# Side-chain replacements in a minibinder against a NifU domain protein

The target was the NIF system FeS cluster assembly NifU C-terminal domain-containing protein.

Target sequence: MEEKINAALADVRQVLARDGGDIELVEVTGDNIARVRLMGHCAGCPGARMTLKGIVEQILQEAVPEIKGVEAVD

Starting binder: SEAERNFEIARKRLKEKVEKTDEKKVTKENVKEYLKILEKRVEIAQNHSYFSEEERFIMRFLVNLAELFLKKGKYRVMLKVLKFFLSQ

The two are predicted to dock like this:
Amino acid sequence: MEEKINAALADVRQVLARDGGDIELVEVTGDNIARVRLMGHCAGCPGARMTLKGIVEQILQEAVPEIKGVEAVD
Amino acid sequence: SEAERNFEIARKRLKEKVEKTDEKKVTKENVKEYLKILEKRVEIAQNHSYFSEEERFIMRFLVNLAELFLKKGKYRVMLKVLKFFLSQ
């Protein structure tokens, strides 16, 4: 599960890096919530955090249908 | 302003086309067309004071993400990115 999640995040990471941002998987909870950390330029923008969480959730669910949601952590 | 109005009209038209596209029937040609229209609008928006820096970042990120999925042939997830953009 985490291997597929990290592969999908690699695509997101590639695009984020163009503007000095990054994203990493922190953990997958027992309820299949992927907890991710946003870093760099995008970490300090509340609206961007919500938008990134939303699209990352759709991308991860496409790659790993078992994922129930995504949470951004500090 | 006229630029704000034209952007919203173009966005609504594209949204209708994209929403009519069945994920099971999505083609490379469909998503390339949608992306071309969207890229042109985002390019205009990058230099317009109506949009905040945060909004410009989000637009650029979503367009670039859609481009990546197009290059990888992942048209279903690309359509999801396009739909997500247009729902904003």
């Amino acid at each position: 599960m985490e291997e597929k999640i990290n592969a999908a995040l690699a695509d997101v990471r590639q695009v984020l890096a163009r503007d000095g941002g990054d994203i990493e998987l922190v953990e997958v909870t027992g309820d299949n919530i992927a907890r991710v950390r946003l870093m760099g330029h995008c970490a300090g923008c509340p609206g961007a955090r919500m938008t990134l969480k939303g699209i990352v959730e759709q991308i991860l669910q496409e790659a790993v249908p078992e994922i129930k949601g995504v949470e951004a952590v500090d | 302003s006229e630029a704000e109005r034209n952007f919203e009209i173009a966005r609504k038209r594209l949204k209708e086309k994209v929403e009519k596209t069945d994920e099971k029937k999505v083609t490379k040609e469909n998503v390339k067309e949608y992306l071309k229209i969207l890229e042109k609008r985002v390019e205009i928006a990058q230099n317009h004071s109506y949009f905040s820096e945060e909004e410009r970042f989000i637009m650029r990120f979503l367009v670039n993400l859609a481009e990546l999925f197009l290059k990888k042939g992942k048209y279903r997830v690309m359509l999801k990115v396009l739909k997500f953009f247009l729902s904003q």

All structures were predicted, and whether a replacement strengthened, weakened or maintained binding was decided by computation, not measurement.

## Helices 3 and 4 and the supporting scaffold

The first variant of the binder was Lys74Tyr + Val81Met + Phe84Lys. Loop residue Lys74 had formed a salt bridge with target Asp11, while on helix 4, Val81 touched target Ile55 and Phe84 covered Thr51, Gly54 and Ile55. The combination was predicted to be neutral and was dropped. Tyr74 only grazed Asp11, Met81 stayed against Ile55, and Lys84 paired with target Glu57, perhaps offsetting the losses.

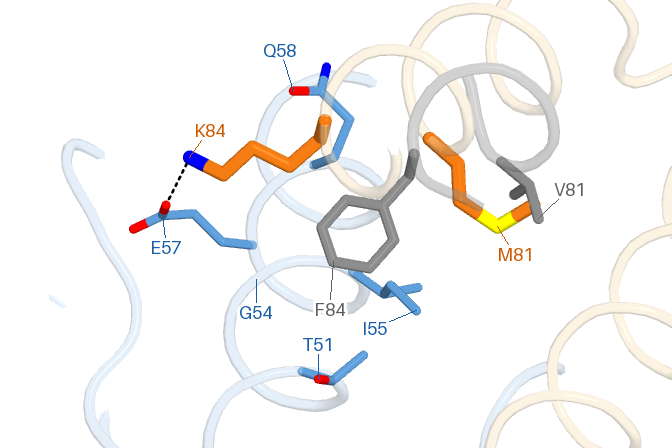
Phe84Lys and Val81Met near target Thr51, Ile55 and Glu57, with old side chains gray, new ones orange and target residues blue. Only one of the repeated predictions is pictured each time, with dashes for its possible hydrogen bonds; a bond that most other predictions lack is treated as absent in the text.

Leu65Glu changed a helix 3 residue that lay against target Val15 and Ile59. It came out far ahead in the prediction and became the parent sequence. Glu65 kept only Val15, while binder Phe57, Phe61 and Asn64 gained contacts with target Leu16, Ile55 and Val15, respectively. Those shifts may have helped, but the contacts did not really explain why a charge beside a hydrophobic surface did so well.

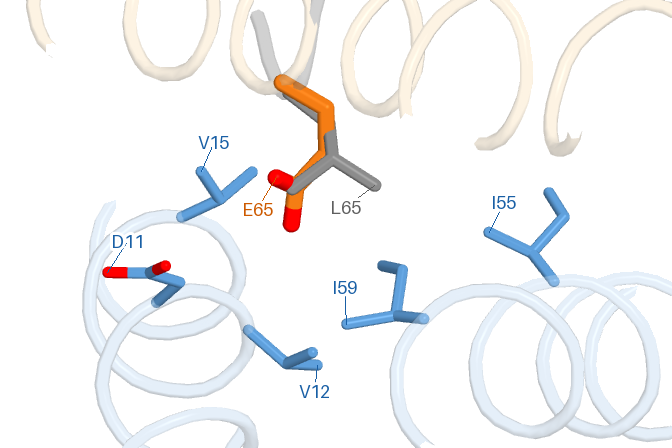
Leu65Glu beside target Val12, Val15 and Ile59.

Glu43Asp shortened a helix 2 residue that had no lasting contact with the target. The variant was level by the score and was not kept. Asp43 also stayed clear of the interface, which probably explained the indifference.

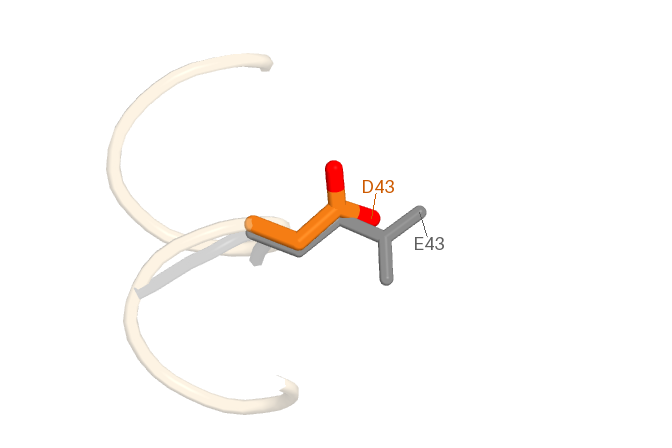
Glu43Asp, with no target residue near enough to draw.

In Asn64Asp + Lys74Arg + Phe84Ser, Asn64 had touched target Val15 and hydrogen-bonded to Arg18, Lys74 had paired with Asp11, and Phe84 had rested on Gly54, Ile55 and Gln58. This variant was far inferior by the score. Asp64 and Arg74 made salt bridges to Arg18 and Asp11, while Ser84 hydrogen-bonded to the Gly54 backbone and kept Gln58 but lost Ile55. Exposed polar bonds compete with water and may have repaid little of the lost packing, though no replacement was isolated.

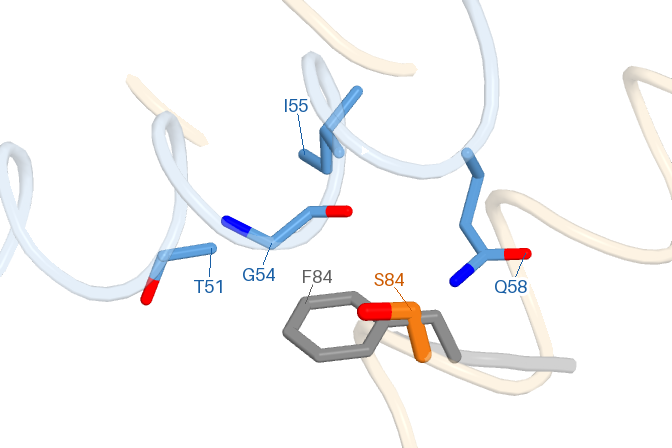
Phe84Ser opposite target Gly54, Ile55 and Gln58.

## The target's cysteine patch and neighboring helices

Next came Phe57Leu + Glu65His + Phe84Tyr. Binder Phe57 had spanned target Leu16, Asp19, His41, Cys42, Ala48 and Leu52, with Glu65 on Val15 and Phe84 on Gly54, Ile55 and Gln58. The prediction was a tie, so the parent sequence stayed. Leu57 reached only target Asp19, Cys42 and Cys45, His65 added Val12 and Ile59, and Tyr84 preserved the old ring's contacts. Gains at 65 may have masked a loss at 57.

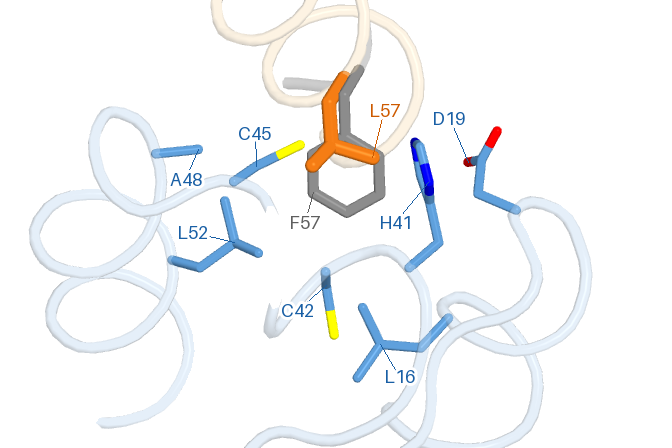
Phe57Leu among target Asp19, His41, Cys42 and Cys45.

Glu54Asp trimmed a helix 3 side chain that leaned on target Cys45 and Ala48. It was predicted to be neutral and was not adopted. Asp54 retained both partners and added a hydrogen bond to the backbone of target Gly47, apparently too little to matter in this background.

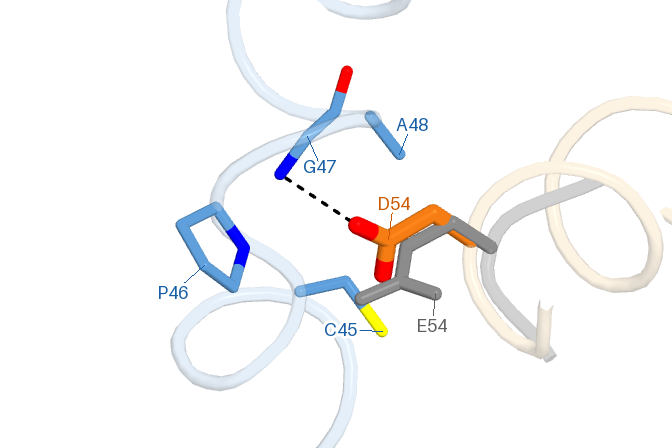
Glu54Asp next to target Cys45, Gly47 and Ala48.

Arg60His + Phe61Met + Phe84Ile involved Arg60's salt bridge to target Asp19, Phe61's contacts with Val12, Val15, Leu16, Leu52 and Ile55, and Phe84's site around Gly54. The variant came out far behind in the prediction. His60 touched Asp19 without a salt bridge, Met61 held only Ile55, and Ile84 lost Ile55. Weakening charge pairing and hydrophobic coverage together was the likely cause.

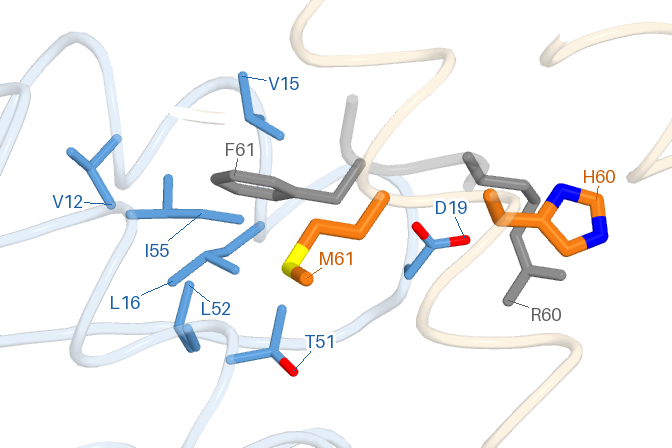
Phe61Met and Arg60His with target Val15, Leu16, Asp19 and Ile55.

Glu54Asp + Phe57Gly + Phe84Tyr revisited Glu54 on target Cys45 and Ala48, Phe57 around His41 and Cys42, and Phe84 around Ile55. It was inferior by the score. Asp54 and Tyr84 kept their predecessors' contacts, but Gly57 merely brushed target Asp19. Glycine, which lacks a side chain and destabilizes helices, was a plausible cause, although it was not tested alone.

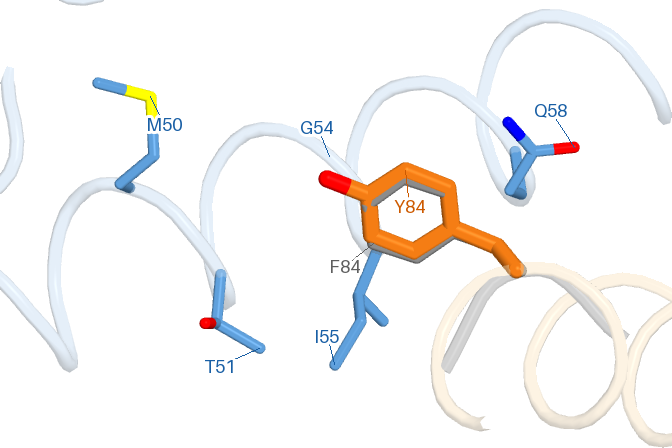
Phe84Tyr over target Gly54, Ile55 and Gln58.

On helix 4, Val77Ala altered a residue in contact with target Ile59 and Glu62. The prediction showed no real change, and valine was retained. Ala77 scarcely reached Glu62, but binder Glu65 now met Ile59, possibly compensating.

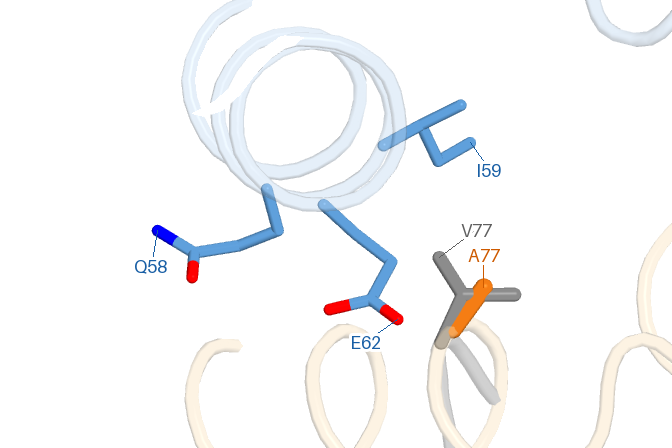
Val77Ala facing target Gln58, Ile59 and Glu62.

Phe57Gln changed only the ring that stretched from target Leu16 and Leu52 to His41 and Cys42. It was predicted to be deleterious. Gln57 made just glancing contacts and reached neither leucine, suggesting that a flexible polar amide could not fill the site as a broad hydrophobic ring did.

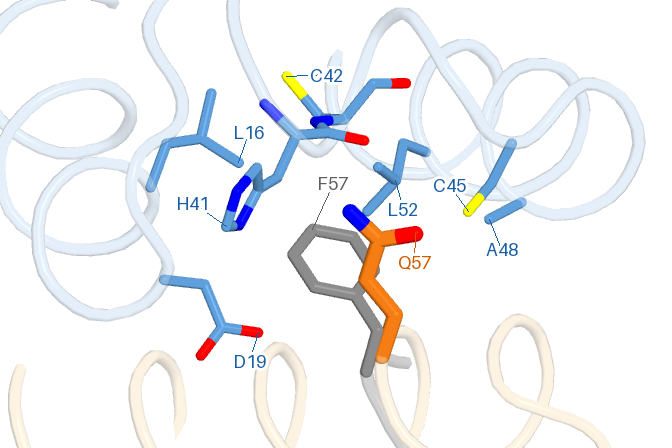
Phe57Gln amid target Leu16, His41, Cys42 and Leu52.

Phe57Leu + Leu62Lys + Arg76Ala replaced that same ring, along with Leu62, which skimmed target Ile55, and Arg76, which formed a salt bridge with Glu62. The result was far inferior by the score. Leu57 retained only target Asp19, Lys62 met Thr51, and Ala76 lost touch with the target. Binder Phe61 also lost Val12 and Ile55, so the combination probably disturbed the hydrophobic center.

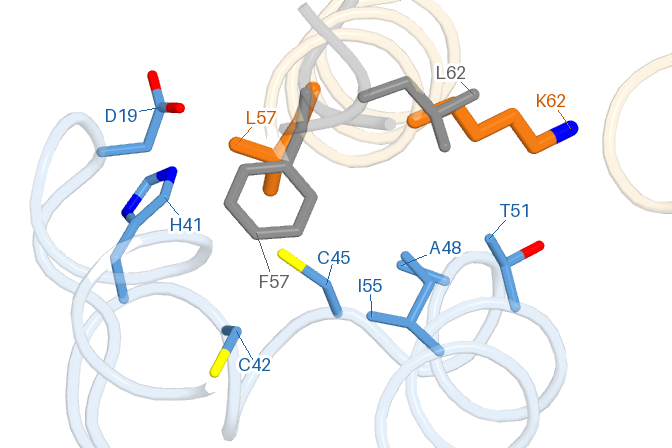
Phe57Leu and Leu62Lys near target Asp19, Thr51 and Ile55.

In Ala10Leu + Glu54Asp + Glu65Leu, Ala10 on helix 1 had made no stable target contact, Glu54 had touched target Cys45 and Ala48, and Glu65 had touched Val15. The variant came out ahead in the prediction and became the parent sequence. Asp54 kept Cys45 and hydrogen-bonded to the backbone of target Gly47, the restored Leu65 regained Ile59, and Leu10 remained outside the interface. A short carboxylate suits a backbone amide, and leucine may have improved packing at the interface or within the binder, but these contributions could not be separated.

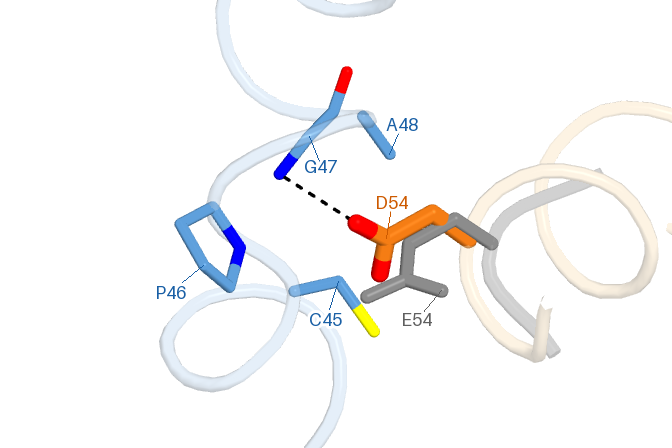
Glu54Asp alongside target Cys45, Pro46 and Gly47.

## The edge around target Glu62

Val77Asn put an amide where valine had contacted target Ile59 and Glu62. It was predicted to be strongly deleterious. Asn77 lost Ile59 and hardly met Glu62, and farther away binder Asp54 lost its bond to target Gly47. Since alanine had been tolerated in the previous parent sequence, asparagine's polarity or low helix propensity seemed a likelier cause than lost contact alone.

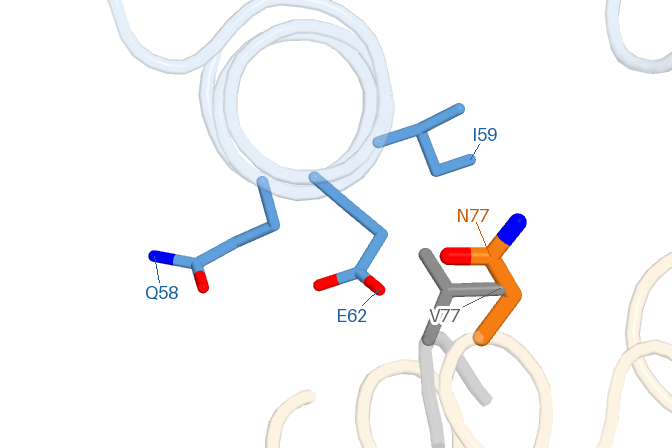
Val77Asn beside target Ile59 and Glu62.

Arg76Tyr exchanged a salt-bridge partner of target Glu62 for an aromatic residue. It tied with the parent sequence by the score and was set aside. Tyr76 lay against Glu62, and binder Lys80 also lost its salt bridge there, suggesting that these charge pairs were dispensable when some contact remained.

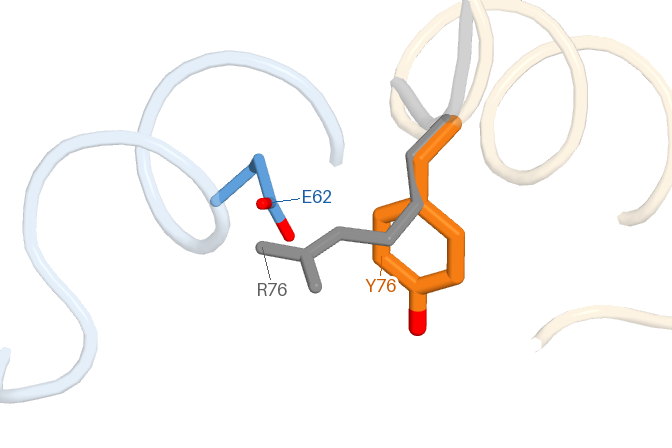
Arg76Tyr with target Glu62.

## The target helix carrying Val15

Leu68Trp enlarged a helix 3 residue resting on target Asp11, Gln14 and Val15. It was predicted to be neutral, and leucine stayed. Trp68 kept those partners and hydrogen-bonded to Asp11, but binder Phe57, Arg60 and Phe61 each lost some packing, which may have cancelled any gain.

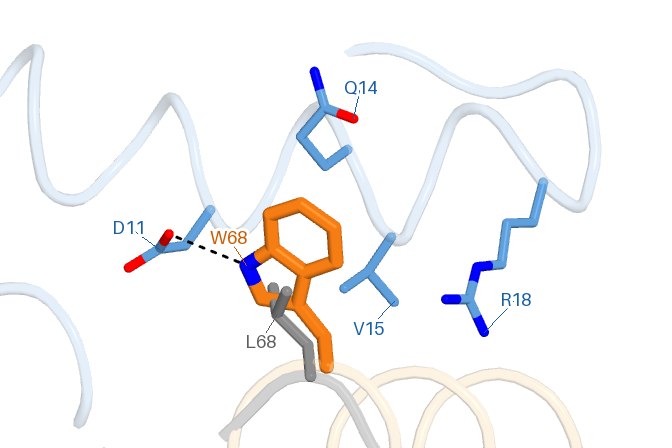
Leu68Trp against target Asp11, Gln14 and Val15.

Phe61Val shrank the side chain seated among target Val12, Val15, Leu16, Leu52 and Ile55. It came out about even in the prediction and was not carried forward. Val61 made only faint contact with Val15, Leu16 and Leu52, so the contacts did not explain this tolerance. The result cautioned against blaming position 61 alone for the earlier Arg60His + Phe61Met + Phe84Ile loss.

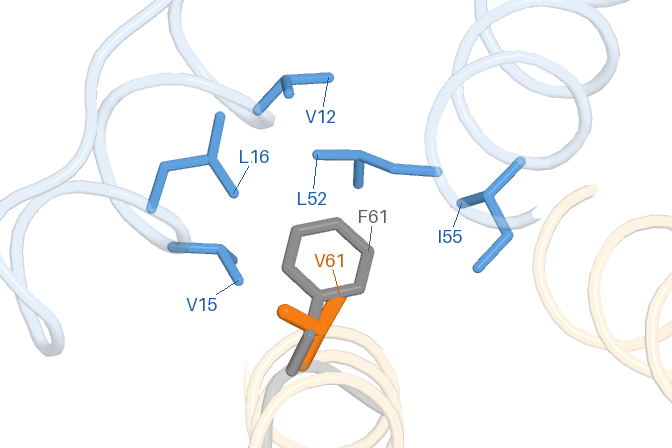
Phe61Val among target Val15, Leu16 and Leu52.

## The interface as a whole

The best design was the Ala10Leu + Glu54Asp + Glu65Leu variant: SEAERNFEILRKRLKEKVEKTDEKKVTKENVKEYLKILEKRVEIAQNHSYFSEDERFIMRFLVNLAELFLKKGKYRVMLKVLKFFLSQ

With position 65 back to leucine, it differed from the start only by Ala10Leu + Glu54Asp. It was far superior to the start by the score, and its interface was predicted with confidence.

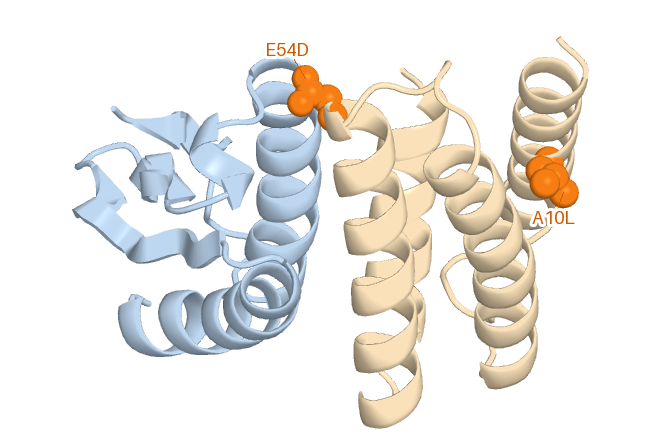
The final complex, with the target pale blue, the binder pale orange and the changed side chains, Leu10 and Asp54, as orange spheres.

The predictions favored a hydrophobic face on binder helices 3 and 4 with polar residues around it. The clearest preferences were a broad hydrophobic ring at 57, between target Leu16, His41, Cys42 and Leu52, and a small nonpolar residue at 77, facing Ile59. Binder Phe61, Leu65, Leu68, Val81 and Phe84 covered the surface around target Val15, Ile55 and Ile59, although 61 accepted valine, 68 accepted tryptophan, and 65 did well with glutamate too.

At the rim, the best design placed Asp54 at the backbone of target Gly47, Arg60 opposite Asp19, Glu67 opposite Arg18, and Lys72 and Lys74 opposite Asp11. The salt bridges to target Glu62 appeared replaceable.

The predictions argued against glutamine at 57 and asparagine at 77. They also disfavored most combinations that removed an aromatic ring at 57, 61 or 84 while altering other interface residues.